Q: What is the target here, and where does the binder sit? The target's sequence comes first, then the starting binder's.
Target: MVEVNLTARALERLKEKGFKTFKLEVVEETYEWTPCCGIGDACVTVPRVKVKGGEGGLEDVKFHVEGVTIYVEPKLLSMVEGGLTIDVNEFGELDFKGLRLNPSFTIRNY
Starting binder: GYRLRIEKKKDNSIFLKAIDKLPLPKNMRELLKVIVTSIAKANDFKRLELIISKEEKKKYLVEIYLYDKNGDEREMPFYLEYDDGVWIPRPAN

Folding the sequences together gives this model.
């Protein structure tokens, strides 16, 4: 069973934002550009964890931690290695530790 | 800034471990490893250099240089800009 933990900083930040019940999901975002000097077209897909206020769906897994209810998308749970810890990063934003978030990159040589 | 170098026929695991030791955020290091691996797989080269320069708290310049056996250079510069939990590659130039 996956453990989900909140640091004291994360709990405080969630309370400031009014999130007592929320869902975590993963979304893949794609960025394209053409590098100079003939290397080819680059396409990067970067996974992003999104926080959505409110309850999750029937397929989501529910956790109760420090008075907070957290729904986690099954796809995101499959990316957890050893446990999910919600903390705050150096920019004051929520940080999700213990996730194996794998970006993908392709380049087409013409 | 940081500078890493790989020759084409060397074990890539050493280079990837070197990226993981850089004092950079984990999600940036994972992105760099994927980008470098993909470029190395898709291109012929004798030497690849990775140069990373911090320009601002949320903005890094990444330069990838490929050198062929004749010494001819190809360059792939791009920015990594931080936006709400992710480092986004953007064109440089």
């Amino acid at each position: 069973m996956v453990e989900v933990n909140l640091t004291a900083r994360a709990l405080e930040r969630l309370k400031e934002k009014g999130f007592k019940t929320f869902k975590l999901e993963v979304v893949e975002e794609t960025y394209e550009w053409t590098p100079c000097c003939g290397i080819g077209d680059a396409c990067v897909t970067v996974p992003r964890v999104k926080v959505k206020g409110g309850e999750g769906g029937l397929e989501d897994v529910k956790f109760h931690v420090e008075g907070v209810t957290i729904y986690v998308e099954p796809k995101l749970l499959s990316m957890v290695e050893g446990g999910l810890t919600i903390d705050v990063n150096e920019f004051g934003e929520l940080d999700f530790k213990g996730l194996r978030l794998n970006p993908s990159f392709t380049i087409r040589n013409y | 800034g940081y500078r890493l170098r790989i020759e084409k026929k060397k074990d890539n695991s050493i280079f990837l471990k070197a990226i993981d030791k850089l004092p950079l955020p984990k999600n940036m290091r994972e992105l760099l490893k994927v980008i470098v691996t993909s470029i190395a797989k898709a291109n012929d080269f004798k030497r690849l250099e990775l140069i990373i320069s911090k320009e601002e708290k949320k903005k890094y310049l990444v330069e990838i240089y490929l050198y062929d056996k004749n010494g001819d250079e190809r360059e792939m510069p791009f920015y990594l800009e931080y936006d709400d939990g992710v480092w986004i590659p953007r064109p440089a130039n």

A: The target is an FeS cluster biogenesis domain-containing protein from the archaeon Candidatus Bathyarchaeota, and the sequence may be only one domain of it. The binder is a 93-residue minibinder. Every verdict on binding here comes from a model's own estimate of the interface, and the structures are modelled too; nothing is measured.

The site is largely greasy and aromatic. The binder's helix 2 lies against the target's Pro103, Phe105 and Ile107, with binder Val34 and Ile35 among its contacts. Binder strands 4 and 5 cover another stretch, including target Tyr31, Trp33, Pro35 and Val44. Charge matters at one edge: the target's Arg48 pairs with binder Asp83, while its Glu93 lies close to binder Asp84. The starting binder is the first incumbent.

Q: Take the mutant M76T/V86Y/I88N. What do those residues do, and how does it fare?

A: All three are strand residues. Met76 packs on the target's Trp33, Pro35 and Ile39, Val86 on Val46 and Arg48, and Ile88 on Tyr31. The mutant is predicted to destabilize the complex, so the incumbent stays. The model settles on no reliable placement for the new side chains. One plausible inference is that polar Thr76 and Asn88 suit greasy surroundings less well, but the three mutations can't be separated.

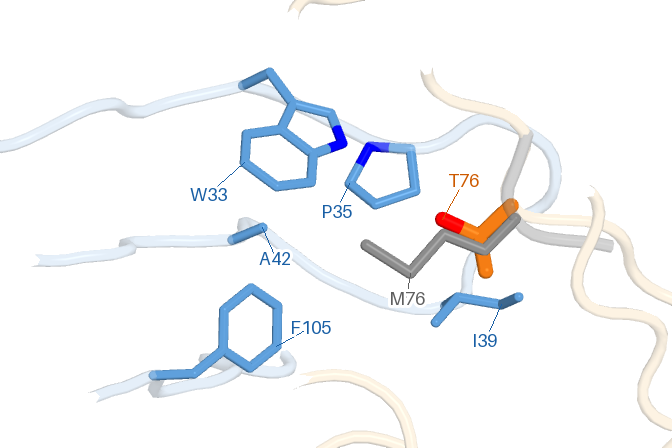
M76T, with the old side chain gray, the new one orange and the target's Trp33, Pro35, Ile39, Ala42 and Phe105 blue. Each close-up shows one of several predicted models, with close polar atoms joined by dashes; the description keeps to bonds found in a majority of the models.

Q: What about D84E/I88P? Asp84, in a loop, makes a backbone hydrogen bond to the target's Arg48 and sits near the like-charged Glu93. Ile88 packs on Tyr31.

A: Predicted binding is far weaker, and the incumbent is unchanged. Again the modelled pose is too uncertain to read new contacts from. Glutamate keeps the negative charge near Glu93, and proline, which has no backbone N–H to donate, is often a poor fit within a strand; either could contribute.

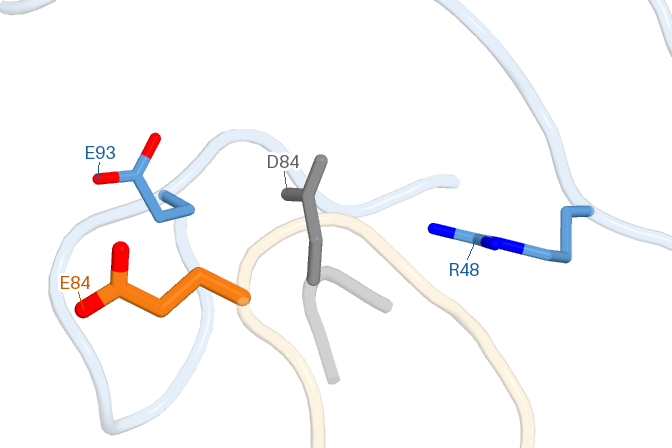
D84E beside the target's Arg48 and Glu93.

Q: Next is S38E/E75A. Where do these two sit?

A: Ser38 is on helix 2, where its side chain hydrogen-bonds to the backbone of the target's Phe105 and also packs on that residue. Glu75, on strand 4, only grazes Cys36, Cys37 and Ile39. The mutant comes out ahead in the prediction and becomes the incumbent. Glu38 gives up the hydrogen bond but still packs on Phe105, while Ala75 grazes the same three residues as before. Perhaps a longer side chain over Phe105 makes up for the lost bond, though the pair isn't separated.

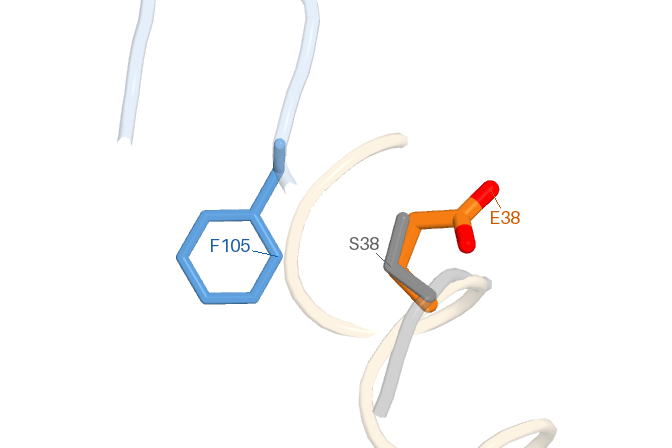
S38E against the target's Phe105.

Q: Now L31I/I39L/V86I, three swaps between greasy residues. What is each one touching?

A: Leu31 packs on the target's Pro103 and Ile39 on Phe105, both from helix 2; Val86 packs on Val46 and Arg48 from strand 5. This mutant outperforms the incumbent in silico and replaces it. Ile31 now reaches Val46 as well as Pro103, Leu39 stays on Phe105, and Ile86 keeps Arg48 but not Val46. Elsewhere, Glu30 gains Pro103 and Ile35 gains Val44, while Met76 loses Ile39. The gain may reflect better packing along the helix, but credit belongs to the trio.

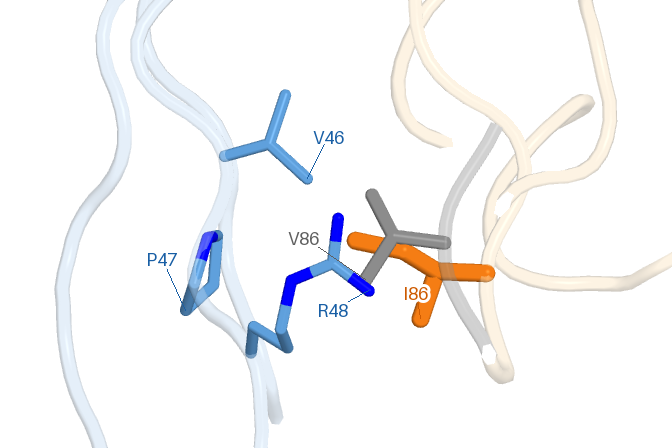
V86I near the target's Val46, Pro47 and Arg48.

Q: And M76F/I88F, which puts two aromatic rings on the strands? Met76 now packs on Trp33, Pro35 and Phe105, and Ile88 on Tyr31.

A: The mutant is much less likely to bind, by the model, and is dropped. Yet the new rings touch more: Phe76 adds Ile39 and Ala42, and Phe88 adds Glu29, Val46 and Arg48. Around them, Ile35 loses Val44, Pro89 loses Tyr31, and Gly85 loses its backbone hydrogen bond to Glu93. A likely reading is that the bulkier rings disturb their neighbours, so a longer contact list is no guarantee.

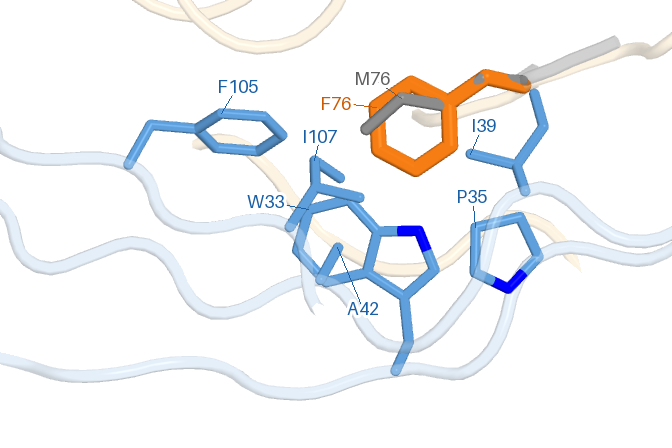
M76F among the target's Trp33, Pro35, Ile39, Ala42, Phe105 and Ile107.

Q: How does V34F/Y82G do?

A: Val34 packs on the target's Pro103, Ser104 and Phe105 from helix 2. Tyr82, on strand 4, hydrogen-bonds to Asn89 and Glu93 and packs on Phe91 and Glu93. Together the mutations are predicted to destabilize the complex severely, and the incumbent holds. No dependable pose shows what replaces those contacts. Glycine has no side chain with which to cover Phe91, which probably hurts, but the share owed to Phe34 is unknown.

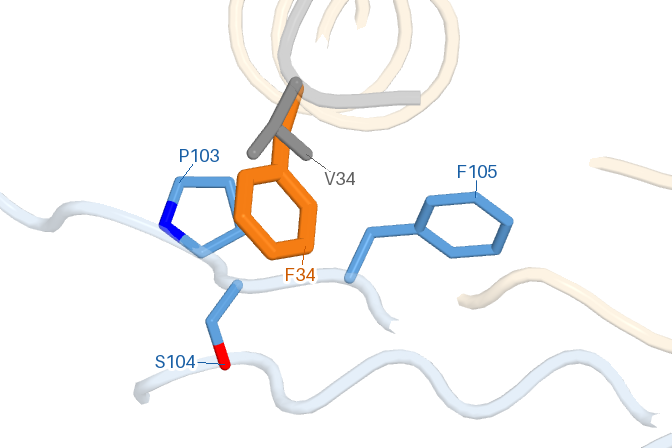
V34F, laid onto the earlier design's pose, with the target's Pro103, Ser104 and Phe105.

Q: Suppose Tyr82 becomes methionine instead, in E38V/Y82M. Glu38 packs on Phe105, and Tyr82 has the contacts just described.

A: Predicted binding is essentially level, so the incumbent is kept. Val38 still packs on Phe105. Met82 loses the hydrogen bonds yet remains against Phe91 and Glu93, and binder Lys58 gains a salt bridge with Glu93. The retained packing may be what matters most at both positions, with the new salt bridge possibly offsetting some of the loss.

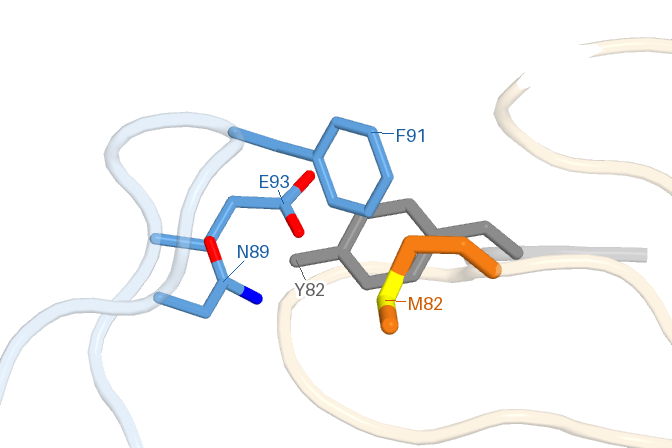
Y82M facing the target's Asn89, Phe91 and Glu93.

Q: What happens on helix 2 with I35Y/L39A?

A: Ile35 packs on the target's Val44 and Phe105, and Leu39 packs on Phe105. The mutant falls far behind in the prediction and isn't carried forward. Its pose is too unsure to list new contacts. Alanine offers Phe105 much less greasy surface than leucine does, a likely part of the loss, while tyrosine's effect can't be told apart.

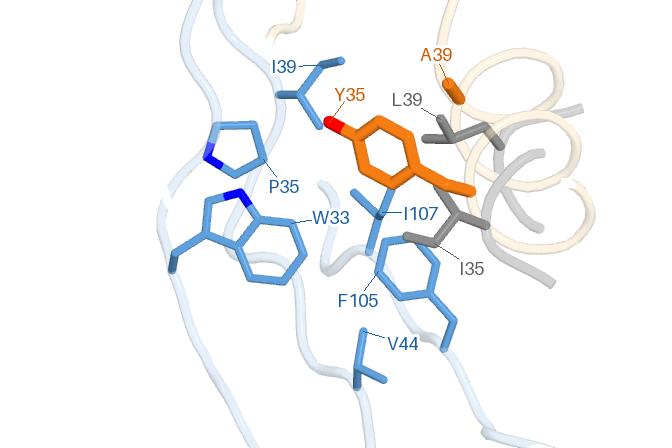
I35Y and L39A near the target's Trp33, Pro35, Ile39, Val44, Phe105 and Ile107.

Q: Consider R74K/I88V, two conservative changes on the strands. What do Arg74 and Ile88 touch?

A: Arg74 packs on the target's Ile39, and Ile88 on Tyr31. Predicted binding is stronger, and this mutant becomes the incumbent. Lys74 shifts to Gly38, while Val88 stays on Tyr31. Ala75 gains Cys37 and Met76 regains Ile39, though Ile35 loses Val44. Both mutations preserve the character of the side chain, charged at 74 and greasy at 88; the contacts don't show which one helps.

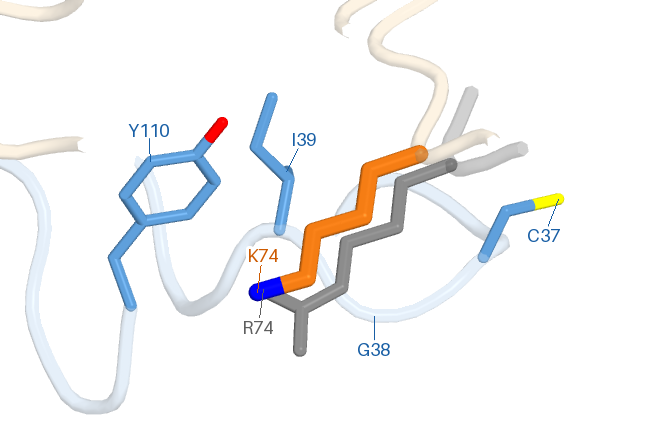
R74K by the target's Cys37, Gly38, Ile39 and Tyr110.

Q: Then A42P/D84R, both in loops?

A: Ala42 has no steady contact with the target. Asp84 has its backbone hydrogen bond to Arg48 and its like charge near Glu93. The mutant is predicted to stabilize the complex and takes over as the incumbent. Pro42 packs on Tyr110, and Leu39 gains a backbone hydrogen bond to the same residue. Arg84 keeps the backbone bond to Arg48 and packs on it, despite their like charges; Ala75 loses Cys37. Removing a negative charge from beside Glu93 plausibly helps, but Pro42 may deserve some or all of the credit.

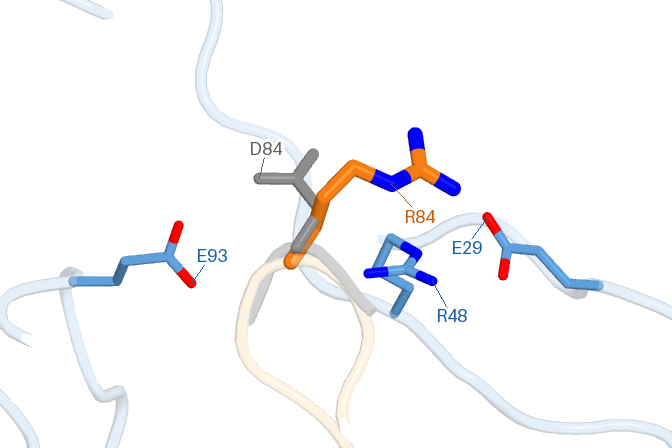
D84R with the target's Glu29, Arg48 and Glu93.

Q: What about E38R/P89L/P91A? Glu38 packs on Phe105, Pro89 on Tyr31, Trp33 and Val44, and Pro91 on Trp33.

A: By the model, this trio is far less likely to bind, and the incumbent remains. The new side chains have no trustworthy modelled positions. Alanine is smaller than proline and can cover less of Trp33, which may contribute, but three mutations at once leave the cause open.

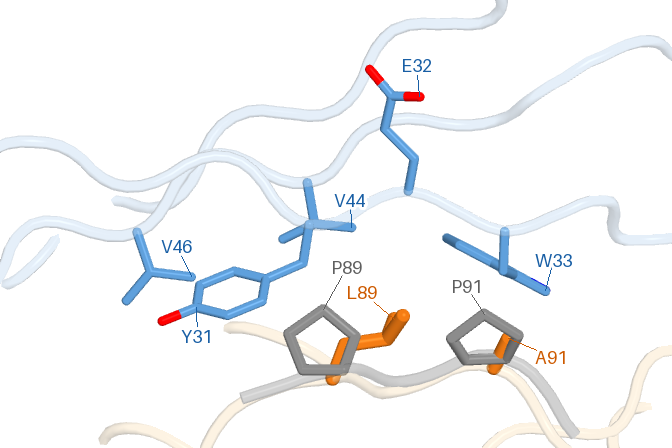
P89L and P91A near the target's Tyr31, Glu32, Trp33, Val44 and Val46.

Q: Does it matter which greasy isomer sits where? Try I31L/L39I, which reverses two earlier swaps.

A: Ile31 packs on the target's Val46 and Pro103. Leu39 packs on Phe105, Ile107 and Tyr110, with its backbone bond to Tyr110. The reversal comes out behind in the prediction, so Ile31 and Leu39 stay. Leu31 makes the same contacts as Ile31, whereas Ile39 keeps Phe105 and the backbone bond but loses its packing on Ile107 and Tyr110. That narrower reach is a reasonable suspect. Ala75 gains contacts with Cys37, without rescuing the mutant.

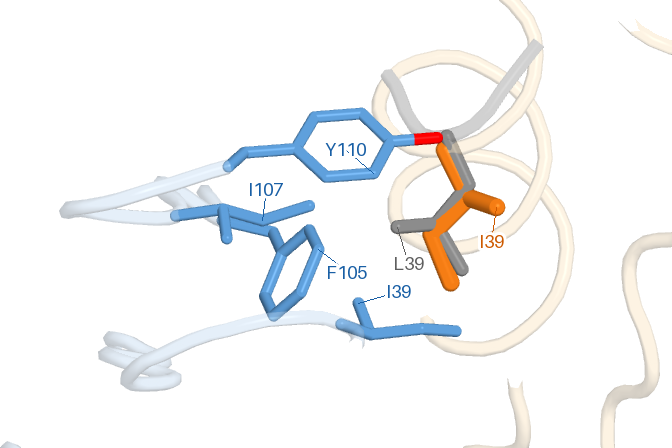
L39I among the target's Ile39, Phe105, Ile107 and Tyr110.

Q: Next, V34L/K74M/W87I. Val34 packs on Pro103, Ser104 and Phe105, Lys74 on Ile39, and Trp87 on Phe91.

A: This mutant underperforms badly in silico, and the incumbent stands. Leu34 and Met74 keep their predecessors' contacts, but Ile87 leaves Phe91 and merely brushes Val46. Losing an aromatic partner for Phe91 may be costly. Elsewhere, Lys26 loses its side-chain hydrogen bond to the backbone of Leu99, and new salt bridges from Lys58 to Glu93 and from Arg84 to Glu29 don't make up the difference.

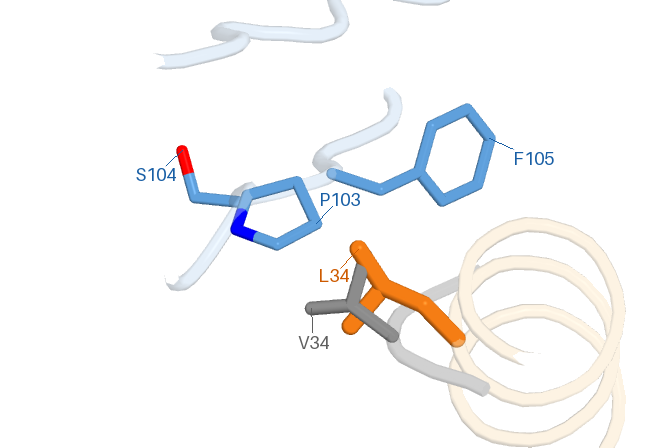
V34L with the target's Pro103, Ser104 and Phe105.

Q: And L39Q/P42V/K58H, which revisits the end of the helix?

A: Leu39 packs on Phe105, Ile107 and Tyr110, Pro42 on Tyr110, and Lys58 on Phe91. The mutant is predicted to bind much more weakly, and nothing is carried forward. Gln39 retains only Phe105, Val42 has no steady contact, and His58 still packs on Phe91. A polar glutamine among greasy target residues is a likely liability, though Val42 also gives up Tyr110.

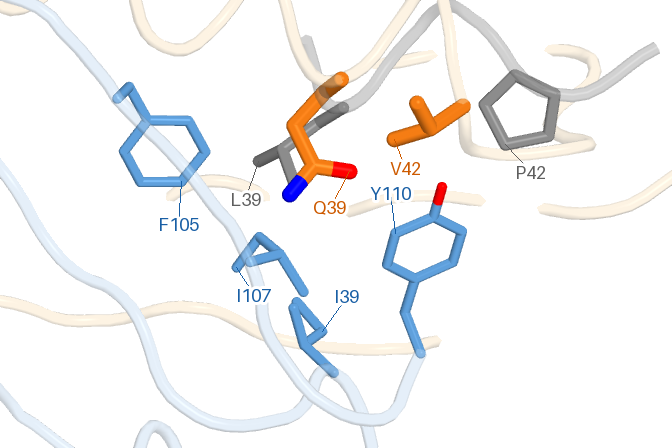
L39Q and P42V near the target's Ile39, Phe105, Ile107 and Tyr110.

Q: What if Val34 becomes charged, in V34K/P77V? Val34 has its usual three contacts, and Pro77 packs on Cys36.

A: The complex is predicted to be strongly destabilized, leaving the incumbent in place. Lys34 trades its packing for a side-chain hydrogen bond to the backbone of Pro103, and Val77 has no steady contact. Lys26 also loses Leu99, and Ile31 loses Val46. A charged lysine probably suits this greasy patch poorly, but Val77 shares the result.

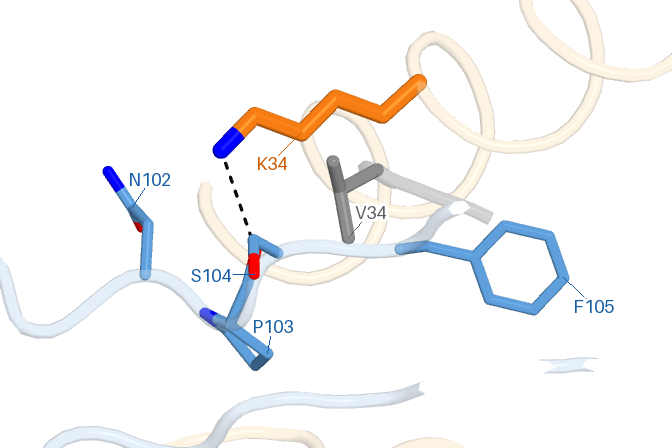
V34K beside the target's Asn102, Pro103, Ser104 and Phe105.

Q: Now P77R/R84D, which returns position 84 to its starting residue?

A: Pro77 packs on the target's Cys36; Arg84 packs on Arg48 and makes a backbone hydrogen bond to it. The mutant is less likely to bind, by the model, and is set aside. Arg77 loses Cys36 but makes a backbone bond to Trp33. Asp84 keeps its backbone bond to Arg48 and again brings a negative charge near Glu93. That repulsion fits the weaker prediction, though Arg77 could be responsible.

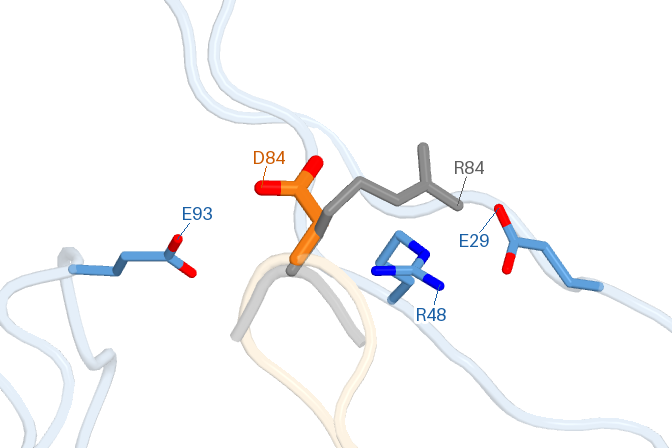
R84D with the target's Glu29, Arg48 and Glu93.

Q: How about K58R/I86T? Lys58 packs on Phe91 and Ile86 on Arg48.

A: The prediction barely moves, and the incumbent is retained. Arg58 still packs on Phe91 and Thr86 on Arg48. With both contacts kept, and the positive charge at 58 as well, a level result is unsurprising.

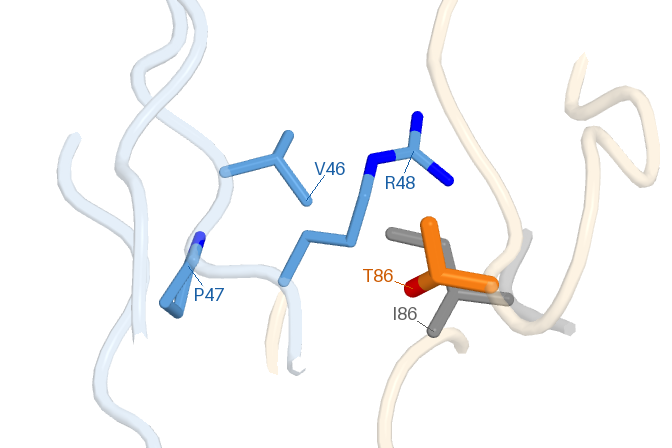
I86T near the target's Val46, Pro47 and Arg48.

Q: And I35L/K58A, with Ile35 packing on Phe105 and Lys58 on Phe91?

A: Predicted binding is weaker, so the incumbent is unchanged. Leu35 and Ala58 both keep their listed partners. Leu39 loses Ile107 while Leu66 gains Ile39, and these small shifts don't clearly explain the drop.

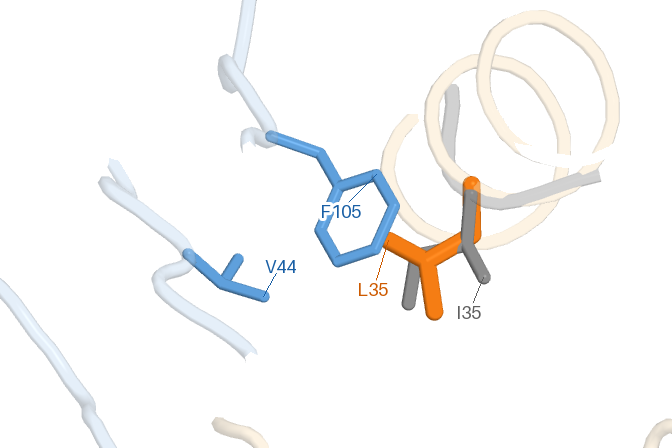
I35L against the target's Val44 and Phe105.

Q: Which design is the overall best, then?

A: It is the incumbent set by A42P/D84R, which also carries S38E/E75A, L31I/I39L/V86I and R74K/I88V. It is predicted to bind far more strongly than the start, with a confidently modelled interface.
Final binder: GYRLRIEKKKDNSIFLKAIDKLPLPKNMREILKVIVTELAKPNDFKRLELIISKEEKKKYLVEIYLYDKNGDEKAMPFYLEYDRGIWVPRPAN

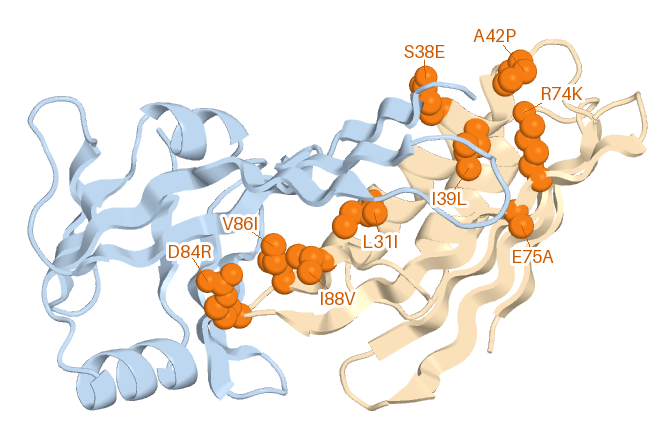
The whole final complex, with the target pale blue, the binder pale orange and the side chains that differ from the start as orange spheres.

Q: So what does this target want from a binder?

A: The predictions favor a greasy helix 2 against the target's Pro103, Phe105, Ile107 and Tyr110. Val34 and Ile35 look best left alone: phenylalanine, leucine and lysine at 34, and tyrosine and leucine at 35, all appear in weaker mutants. Isoleucine at 31 and leucine at 39 are favored as a pair, and alanine or glutamine at 39 also falls in losing sets. Position 38 is more tolerant, since glutamate and valine come out level, each with packing on Phe105.

On the strands, Met76, Pro77, Trp87, Pro89 and Pro91 cover greasy or aromatic target residues, and every mutant that changes one of them does worse. Position 88 favors a compact greasy residue facing Tyr31, with valine in the best design; asparagine, proline and phenylalanine all sit in losing sets. Position 86 accepts isoleucine or threonine. At 82, the model tolerates methionine in place of tyrosine, but the mutant with glycine there fares far worse.

At the charged edge, arginine at 84 is favored over an acid near Glu93, and lysine or arginine at 58 over alanine or histidine. Proline at 42, against Tyr110, belongs to the best set. The things to avoid are polar or charged side chains in the greasy patches, extra bulk where packing is already close, and acids beside Glu93. Most of these mutations were tried in groups, so each lesson about a single position remains tentative.